# Reading a beta-strand interface: a minibinder against the polymer-forming cytoskeletal protein

The target is a bacterial polymer-forming cytoskeletal protein, shown here as a single chain that may be one domain of the whole. The binder is a minibinder of 78 residues.

Target sequence: MSEGNPKGNLFVGAGVTANGTMTAPGLIVIDGAVDGVLNASAIDITRNGIVKGETTATNIRVAGQLMNTSTAHQSLLIEATGEVTGDITYGDLEIQKGGNISGTIISTPPKR

Starting design: MIVREKVGGFIVEYELDDDDSPLLLRLDPDEDEDEYSDEIFVEINMDDYSAEVYFPKKGILLLFYLEDDEPIVEIIRN

Predicted starting complex, target first:
Amino acid sequence: MSEGNPKGNLFVGAGVTANGTMTAPGLIVIDGAVDGVLNASAIDITRNGIVKGETTATNIRVAGQLMNTSTAHQSLLIEATGEVTGDITYGDLEIQKGGNISGTIISTPPKR
Amino acid sequence: MIVREKVGGFIVEYELDDDDSPLLLRLDPDEDEDEYSDEIFVEINMDDYSAEVYFPKKGILLLFYLEDDEPIVEIIRN
Repeated sequence: MSEGNPKGNLFVGAGVTANGTMTAPGLIVIDGAVDGVLNASAIDITRNGIVKGETTATNIRVAGQLMNTSTAHQSLLIEATGEVTGDITYGDLEIQKGGNISGTIISTPPKR
Repeated sequence: MIVREKVGGFIVEYELDDDDSPLLLRLDPDEDEDEYSDEIFVEINMDDYSAEVYFPKKGILLLFYLEDDEPIVEIIRN
């Protein structure tokens, strides 16, 4: 079962520039530009996606750019084209060959 | 049922499920527009079926909210 719980998904397409706060119980997909606050169960920043501000999710996948402050309570996956910078907190980290992470990095593996 | 609207130089697509809960909100550029107007301003909380999307260049406000537990979608144009 691919999603498990498909409710409350939000998509920001390429060419969209959005400023503000977005909260969804499911998946937020960013294929455009976002400046602000993102909260979701999962956040997927595609190759075209550019996110700055404050990003929080259980799982974050980055193929584009994720800047400023990010928190992945369980997993942060940085794909080959992904770049994550700034103040970064994660439970588990995976970086594919070519991916990049830099800044203030804190690993807090899930204890419970 | 999927609803697709052209709003402020963007395409807004949303879907309500069988129990009128929001399953999807998608924002894309209008493919017929050669230029993007500007930044849009968003305050979206899909857990509460509460969203404001403001398109400042066109003065358009898109609202999602509940009224007596009924999902409402409004487009306010100036």

The starting design lies along an edge of the target running from Pro6 to Pro25. The third strand of the binder pairs, backbone to backbone, with target residues Asn9, Phe11 and Gly13, and its fifth strand pairs with Asn19, Thr21 and Thr23. Around this ladder, binder side chains rest on greasy target residues such as Leu10, Val16 and Met22, while binder Asp17 forms a salt bridge with target Lys7.

Each candidate below carries one or two substitutions and is compared with the parent, the best design so far. Everything here comes from models: structures and effects alike are computed, and no experiment has checked them.

## 1. Leu27 to Asn

What happens when Leu27, in the binder's third strand, becomes Asn?

Result: Predicted affinity falls sharply, and the parent stays. In the parent, Leu27 pairs through its backbone with target Phe11 and Gly13. With Asn27, the model no longer settles on a believable way of docking, so there are no new contacts to read. A likely reason is that Asn swaps a greasy side chain for a polar one close to target Val16.

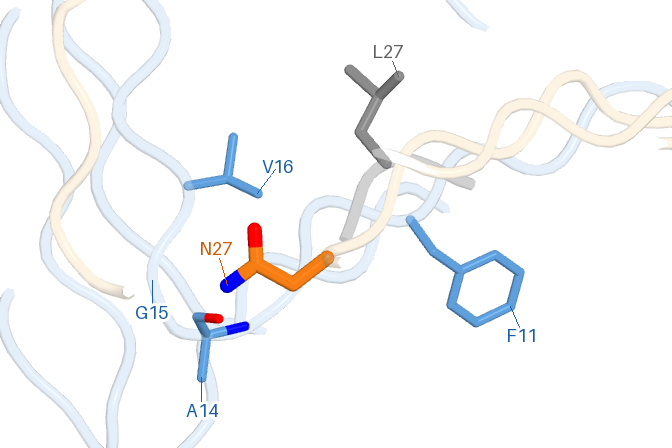
Binder Leu27 to Asn, laid onto the parent's pose, near target Phe11, Ala14, Gly15 and Val16; the old side chain is gray, the new one orange and the target's residues blue. Throughout, dashed lines are the polar contacts of just the one model drawn; the text counts only contacts that most of the models share.

## 2. Leu25 to Tyr with Arg26 to Lys

Two neighbors in the third strand change together. Does the interface accept a larger, aromatic residue at 25 beside a different positive charge at 26?

Result: This pair is expected to reduce affinity by a large margin, so it is not carried forward. Parent Leu25 pairs with the backbones of target Asn9 and Phe11 and rests on Leu10, while Arg26 lies against Phe11. The candidate yields no docking that the model trusts. Tyr is much bulkier than Leu and may not fit here, but the two substitutions arrive together and cannot be separated.

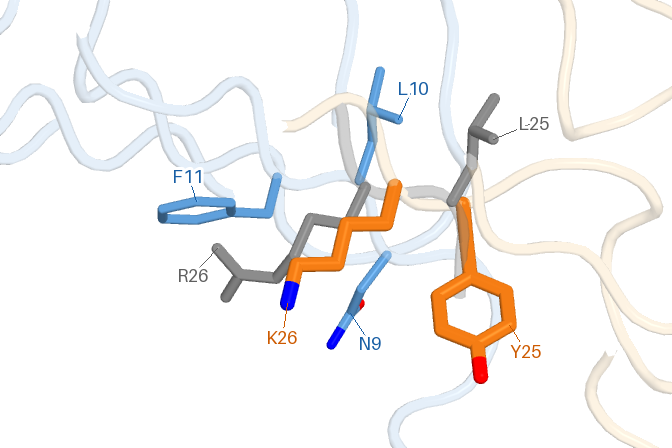
Binder Leu25 to Tyr and Arg26 to Lys, near target Asn9, Leu10 and Phe11.

## 3. Val42 to Phe

Val42 sits in the fifth strand. Would a bigger hydrophobic side chain do more there?

Result: No; predicted affinity drops steeply, and the parent is kept. Val42 nestles against target Ala18, Gly20 and Met22 while its backbone pairs with Asn19 and Thr21. With Phe42 the predicted docking is lost. Phe is as greasy as Val but far larger, so crowding is the probable problem.

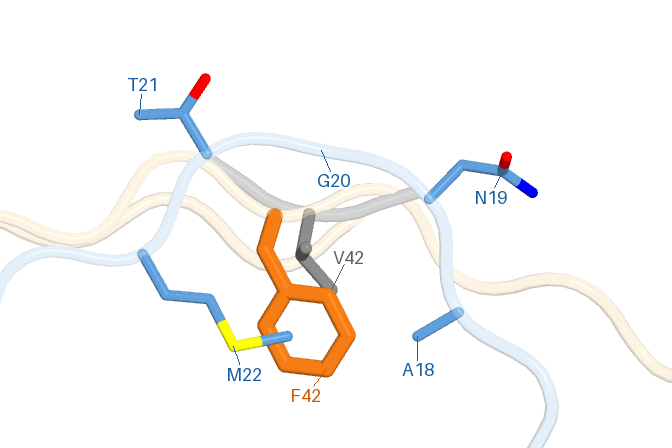
Binder Val42 to Phe, near target Ala18, Asn19, Gly20, Thr21 and Met22.

## 4. Leu25 to Lys with Glu43 to Arg

Here position 25 takes a positive charge, and Glu43 in the fifth strand switches from negative to positive. How does the candidate fare?

Result: Predicted affinity again falls by a wide margin, and the parent stands. Leu25 had covered target Leu10 as well as pairing with Asn9 and Phe11; Glu43 had only a marginal touch on Thr21. No reliable docking remains in the model. Placing a charge where a greasy side chain met Leu10 is a plausible cause, though the change at 43 may share the blame.

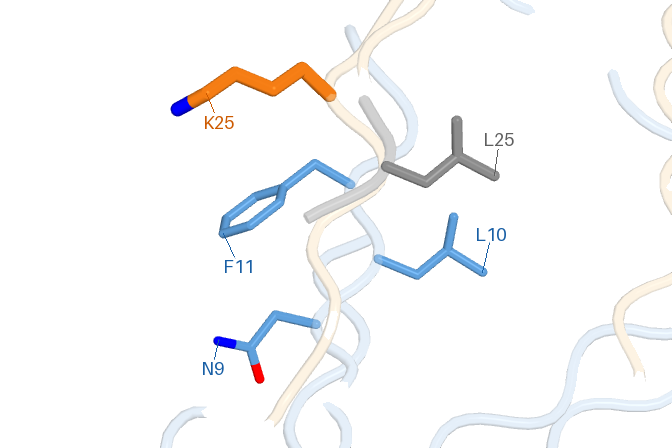
Binder Leu25 to Lys, laid onto the parent's pose, near target Asn9, Leu10 and Phe11.

## 5. Leu23 to Ile with Asp47 to Asn

What if Leu23, in the third strand, changes only its shape, while Asp47, in a loop, loses its charge?

Result: Predicted affinity is essentially unchanged, so the parent is retained. Ile23 gives up the side-chain contact with target Lys7, but its backbone still bonds with Asn9 and now pairs with Gly8 too. Asn47 stays against Pro25, as Asp47 did. Nearby, binder Leu24 moves from Phe11 to Leu10, and Met46 lets go of Asn9. Both substitutions are mild, which probably explains the small effect.

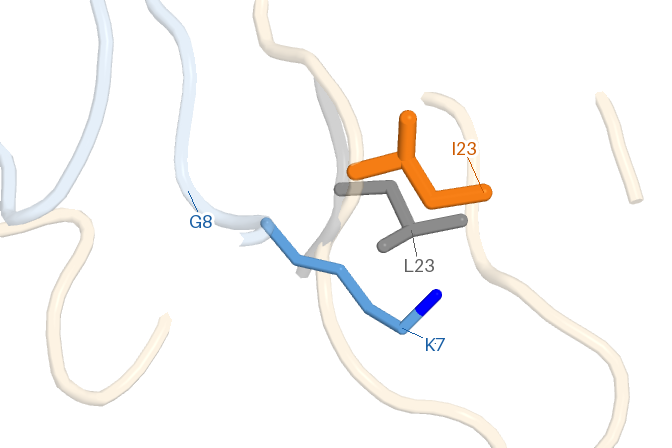
Binder Leu23 to Ile, near target Lys7 and Gly8.

## 6. Asp17 to Tyr with Leu25 to Ser

This candidate removes a negative charge from the second strand and shrinks the side chain at 25. Is that costly?

Result: Predicted affinity holds about level, and the parent remains in place. Tyr17 has no lasting contact with the target, so the salt bridge from Asp17 to Lys7 is gone. Ser25 keeps its backbone pairing with Phe11 but loses the pairing with Asn9 and the cover over Leu10. Other binder residues also loosen: Leu23 from Asn9, Leu24 from Phe11 and Ile44 from Leu10. Met46 gains Pro25. These contacts do not explain why so much loss costs so little.

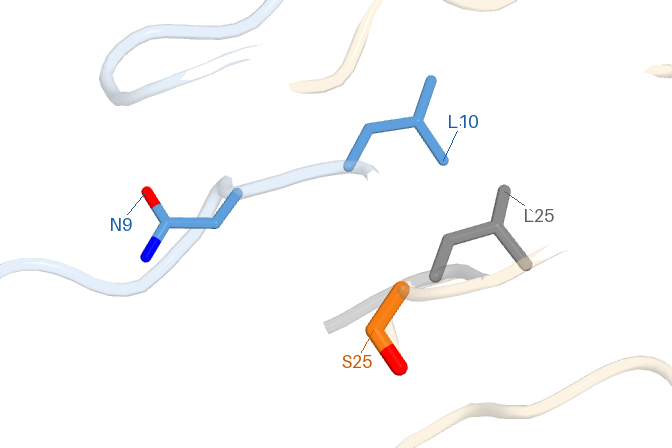
Binder Leu25 to Ser, near target Asn9 and Leu10.

## 7. Ser21 to Gly

Ser21 opens the third strand. Does removing its small side chain matter?

Result: It does: predicted affinity rises, and this candidate becomes the new parent, with Gly21 carried forward. Neither Ser21 nor Gly21 makes a lasting contact with the target, so the contacts offer no explanation. An effect within the binder itself is possible, but nothing here shows one.

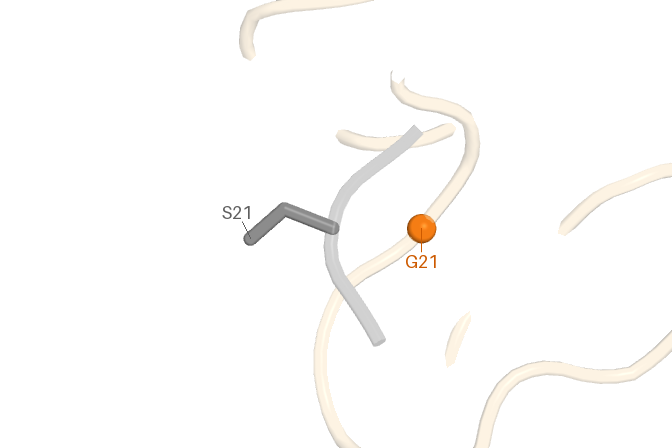
Binder Ser21 to Gly, with no target residue close enough to be drawn.

## 8. Arg26 to Asn with Leu27 to Ile

Can position 27 take a differently branched hydrophobic residue while its neighbor gives up a charge?

Result: Predicted affinity decreases plainly, and the parent with Gly21 stays. Yet most contacts survive. Asn26 still lies on target Phe11; Ile27 keeps its backbone pairing with Phe11 and Gly13 and even reaches Val16, as does binder Pro29. The visible loss is the pairing between binder Leu23 and target Asn9. That alone hardly accounts for the drop, and the two substitutions cannot be told apart.

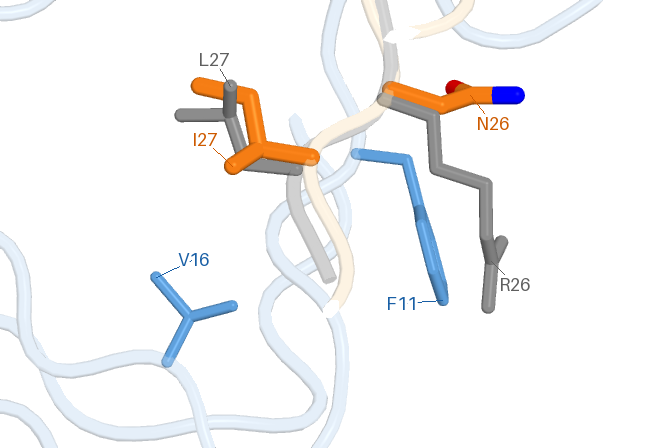
Binder Leu27 to Ile and Arg26 to Asn, near target Phe11 and Val16.

## 9. Phe10 to Arg with Ile44 to Val

One aromatic residue in the second strand becomes charged, and one hydrophobic residue in the fifth strand gets slightly smaller. What follows?

Result: Predicted affinity falls heavily, and the candidate is dropped. In the parent, Phe10 rests on target Val16, while Ile44 covers Leu10 and Met22 and pairs with Thr21 and Thr23. The model finds no dependable docking for the new pair. A positive charge is a poor partner for greasy Val16, which may be the larger fault, but the shared change at 44 leaves this open.

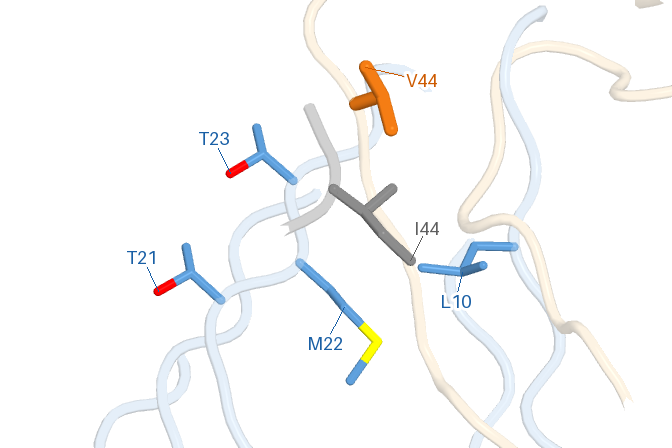
Binder Ile44 to Val, laid onto the parent's pose, near target Leu10, Thr21, Met22 and Thr23.

## 10. Phe10 to Tyr

Suppose Phe10 keeps its aromatic ring and gains a hydroxyl group. Is there a difference?

Result: Hardly any; predicted affinity stays about the same, and the parent is kept. Tyr10 covers target Val16 just as Phe10 did, and binder Pro29 now touches Val16 as well. The retained ring is the likely reason the substitution is tolerated.

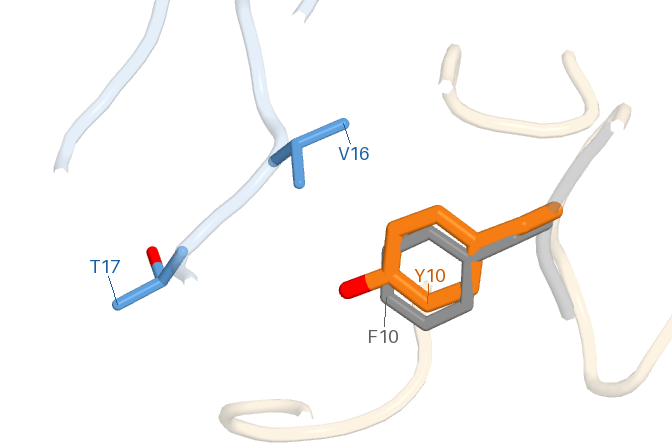
Binder Phe10 to Tyr, near target Val16 and Thr17.

## 11. Leu27 to Arg with Ile44 to Val

What does a long, positively charged side chain do at position 27, alongside the trimmed residue at 44?

Result: The pair is expected to reduce affinity greatly, and the parent survives. The binder moves to a different place on the target, and neither Arg27 nor Val44 holds a lasting contact there. The old backbone pairings at both positions vanish. Leu25 also loses Asn9 and Leu10, and Arg26 loses Phe11. Charge replacing a greasy side chain at 27 is a reasonable suspect, but it is not isolated from the change at 44.

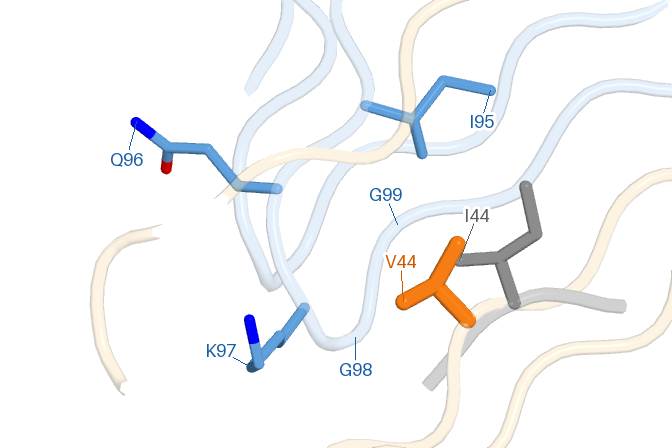
Binder Ile44 to Val, with the old binder laid onto the new pose, near target Ile95, Gln96, Lys97, Gly98 and Gly99.

## 12. Glu39 to His with Val42 to Ser

Position 42 now becomes small and polar, while Glu39, in the fourth strand, loses its negative charge. Does the interface hold?

Result: Predicted affinity declines severely, so the parent is unchanged. His39 still sits against target Thr17 but no longer hydrogen-bonds to Asn19. Ser42 keeps the backbone pairing with Asn19 and Thr21 yet loses the side-chain contact with Gly20 and Met22. Ser probably offers too little greasy surface for Met22, although the loss at 39 may contribute.

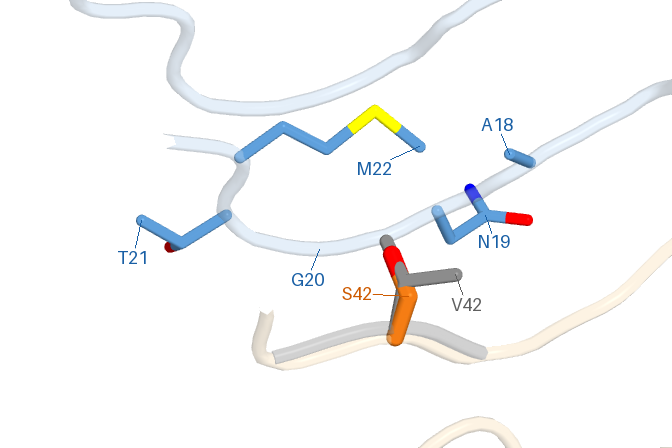
Binder Val42 to Ser, near target Ala18, Asn19, Gly20, Thr21 and Met22.

## 13. Leu24 to Asn with Glu43 to Leu

Here a greasy residue in the third strand turns polar and a charged one in the fifth turns greasy. Is the exchange worthwhile?

Result: Yes, in the model: predicted affinity increases, and both substitutions pass into the new parent. Leu24 had leaned on target Asn9 and Phe11; Asn24 instead forms a hydrogen bond with Asn9. Glu43 had little more than grazed Thr21, whereas Leu43 settles against Thr23. Polar Asn suits polar Asn9, a sensible partial reason, but the credit belongs to the pair.

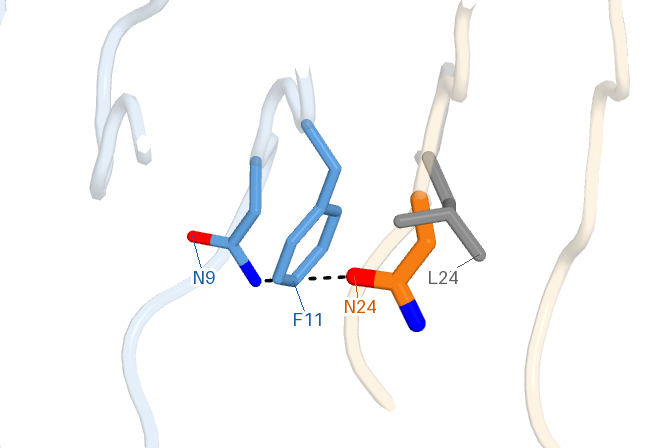
Binder Leu24 to Asn, near target Asn9 and Phe11.

## 14. Phe10 to Arg with Asp20 to Phe

Arg returns at position 10, this time with a loop residue, Asp20, turned from acidic to aromatic. Does the new partner change the picture?

Result: Predicted affinity falls sharply, and the parent stays. Phe10 had rested on target Val16, and Asp20 had lain at the edge of contact with Lys7. The docking is no longer trustworthy in the model. Arg10 beside greasy Val16 is again a likely problem, while losing a negative charge near Lys7 could add to it.

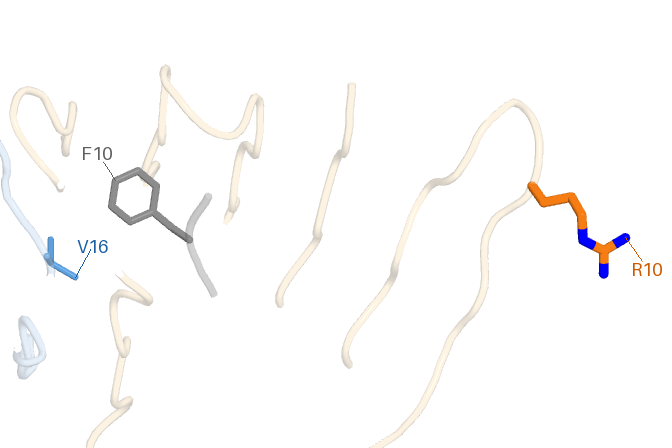
Binder Phe10 to Arg, laid onto the parent's pose, near target Val16.

## 15. Pro22 to Asp with Arg26 to Lys

What if Pro22, in the third strand near target Lys7, becomes acidic, while position 26 keeps its positive charge in a new form?

Result: This candidate is expected to enhance affinity strongly, and it becomes the parent with Asp22 and Lys26. Pro22 had only skimmed Lys7 and Gly8. Asp22 lies against Lys7, hydrogen-bonds to its backbone and forms another hydrogen bond with Asn9. Lys26 still covers Phe11. Elsewhere, binder Leu23 pairs with Lys7, Leu27 reaches Val16 and Ile44 touches Asn9. A negative charge beside positive Lys7 is a natural explanation, but Lys26 came along and may matter too.

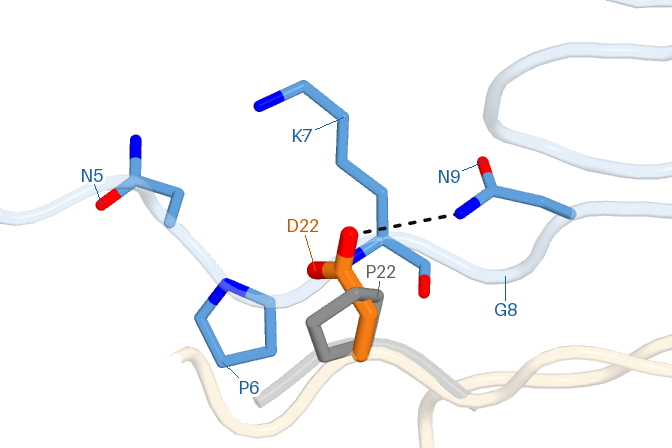
Binder Pro22 to Asp, near target Asn5, Pro6, Lys7, Gly8 and Asn9.

## 16. Asp22 to Met with Leu43 to Asp

Now the acid leaves position 22 and another appears at 43. Can the charge be moved this way?

Result: Predicted affinity collapses, and the parent is kept. The binder shifts on the target. Met22 merely brushes Gly8, losing the bonds to Lys7 and Asn9, and Asp43 trades Thr23 for a faint touch on Thr21. Binder Asp20 does form a salt bridge with Lys7, and Glu39 gains Thr17 and Asn19, but Leu23, Asn24 and Leu27 each lose a contact. Met cannot replace the charge of Asp22, a probable part of the cost; the swap at 43 may be another.

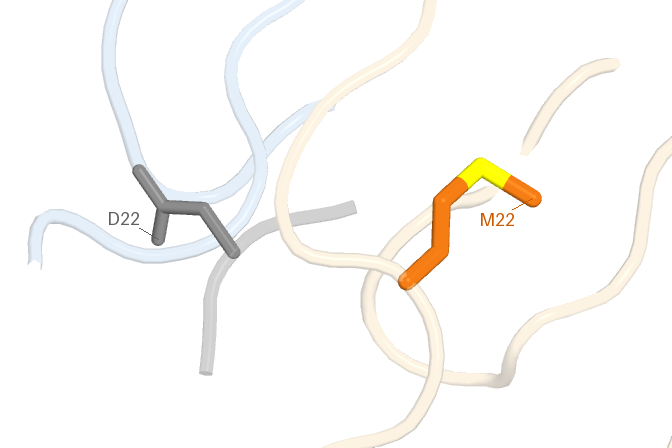
Binder Asp22 to Met, with the old binder laid onto the new pose and no target residue close enough to be drawn.

## 17. Leu27 to Ala

Ala is hydrophobic, like Leu, but much smaller. Is that enough at position 27?

Result: It is not; predicted affinity falls sharply, and the parent stands. The pose shifts, and Ala27 touches only target Gly15, without the backbone pairing to Phe11 and Gly13 or the contact with Val16. Asp22 and Leu23 also lose their hold on Lys7, while binder Phe41 gains Asn19. Ala is probably too small to fill the place of Leu.

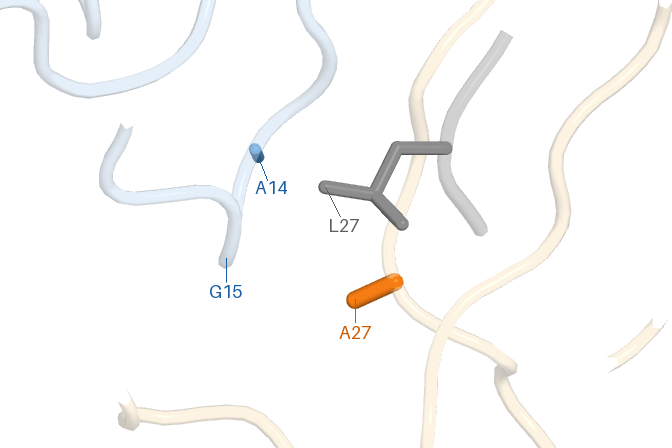
Binder Leu27 to Ala, with the old binder laid onto the new pose, near target Ala14 and Gly15.

## The design that leads, and what this target wants

The best design overall is the parent set by the Asp22 and Lys26 candidate, which also carries Gly21, Asn24 and Leu43. Its predicted affinity is far above that of the starting design, and its modelled interface is confident.

Final design: MIVREKVGGFIVEYELDDDDGDLNLKLDPDEDEDEYSDEIFVLINMDDYSAEVYFPKKGILLLFYLEDDEPIVEIIRN

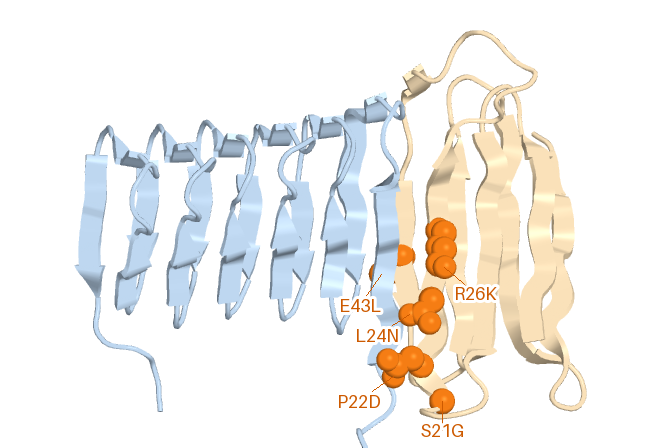
The whole final complex, with the target pale blue, the binder pale orange and the side chains that differ from the starting design as orange spheres.

The predictions favor a binder whose third and fifth strands pair with the target's edge and whose side chains match what lies beside them. Position 27 carries much of the interface and wants Leu: Asn and Ala each fail alone, while Arg and Ile do worse in pairs. Position 42 favors a mid-sized hydrophobic residue such as Val, since Phe fails alone and Ser fails alongside a change at 39. Position 10 wants an aromatic ring over target Val16; Phe and Tyr serve about equally, and Arg appears only in candidates that fall sharply.

Near target Lys7 and Asn9, an acid at position 22 looks valuable, though it arrived and left in company. Asn at 24 and Leu at 43 are favored as a pair. Position 25 is less clear: Ser is tolerated in one pair, while Tyr and Lys occur in pairs that fail. Gly at 21 helps for reasons the contacts do not show.

What to avoid, on these predictions, is charge against the greasy patches around target Leu10 and Val16, excess bulk at position 42, and any loss of size at position 27.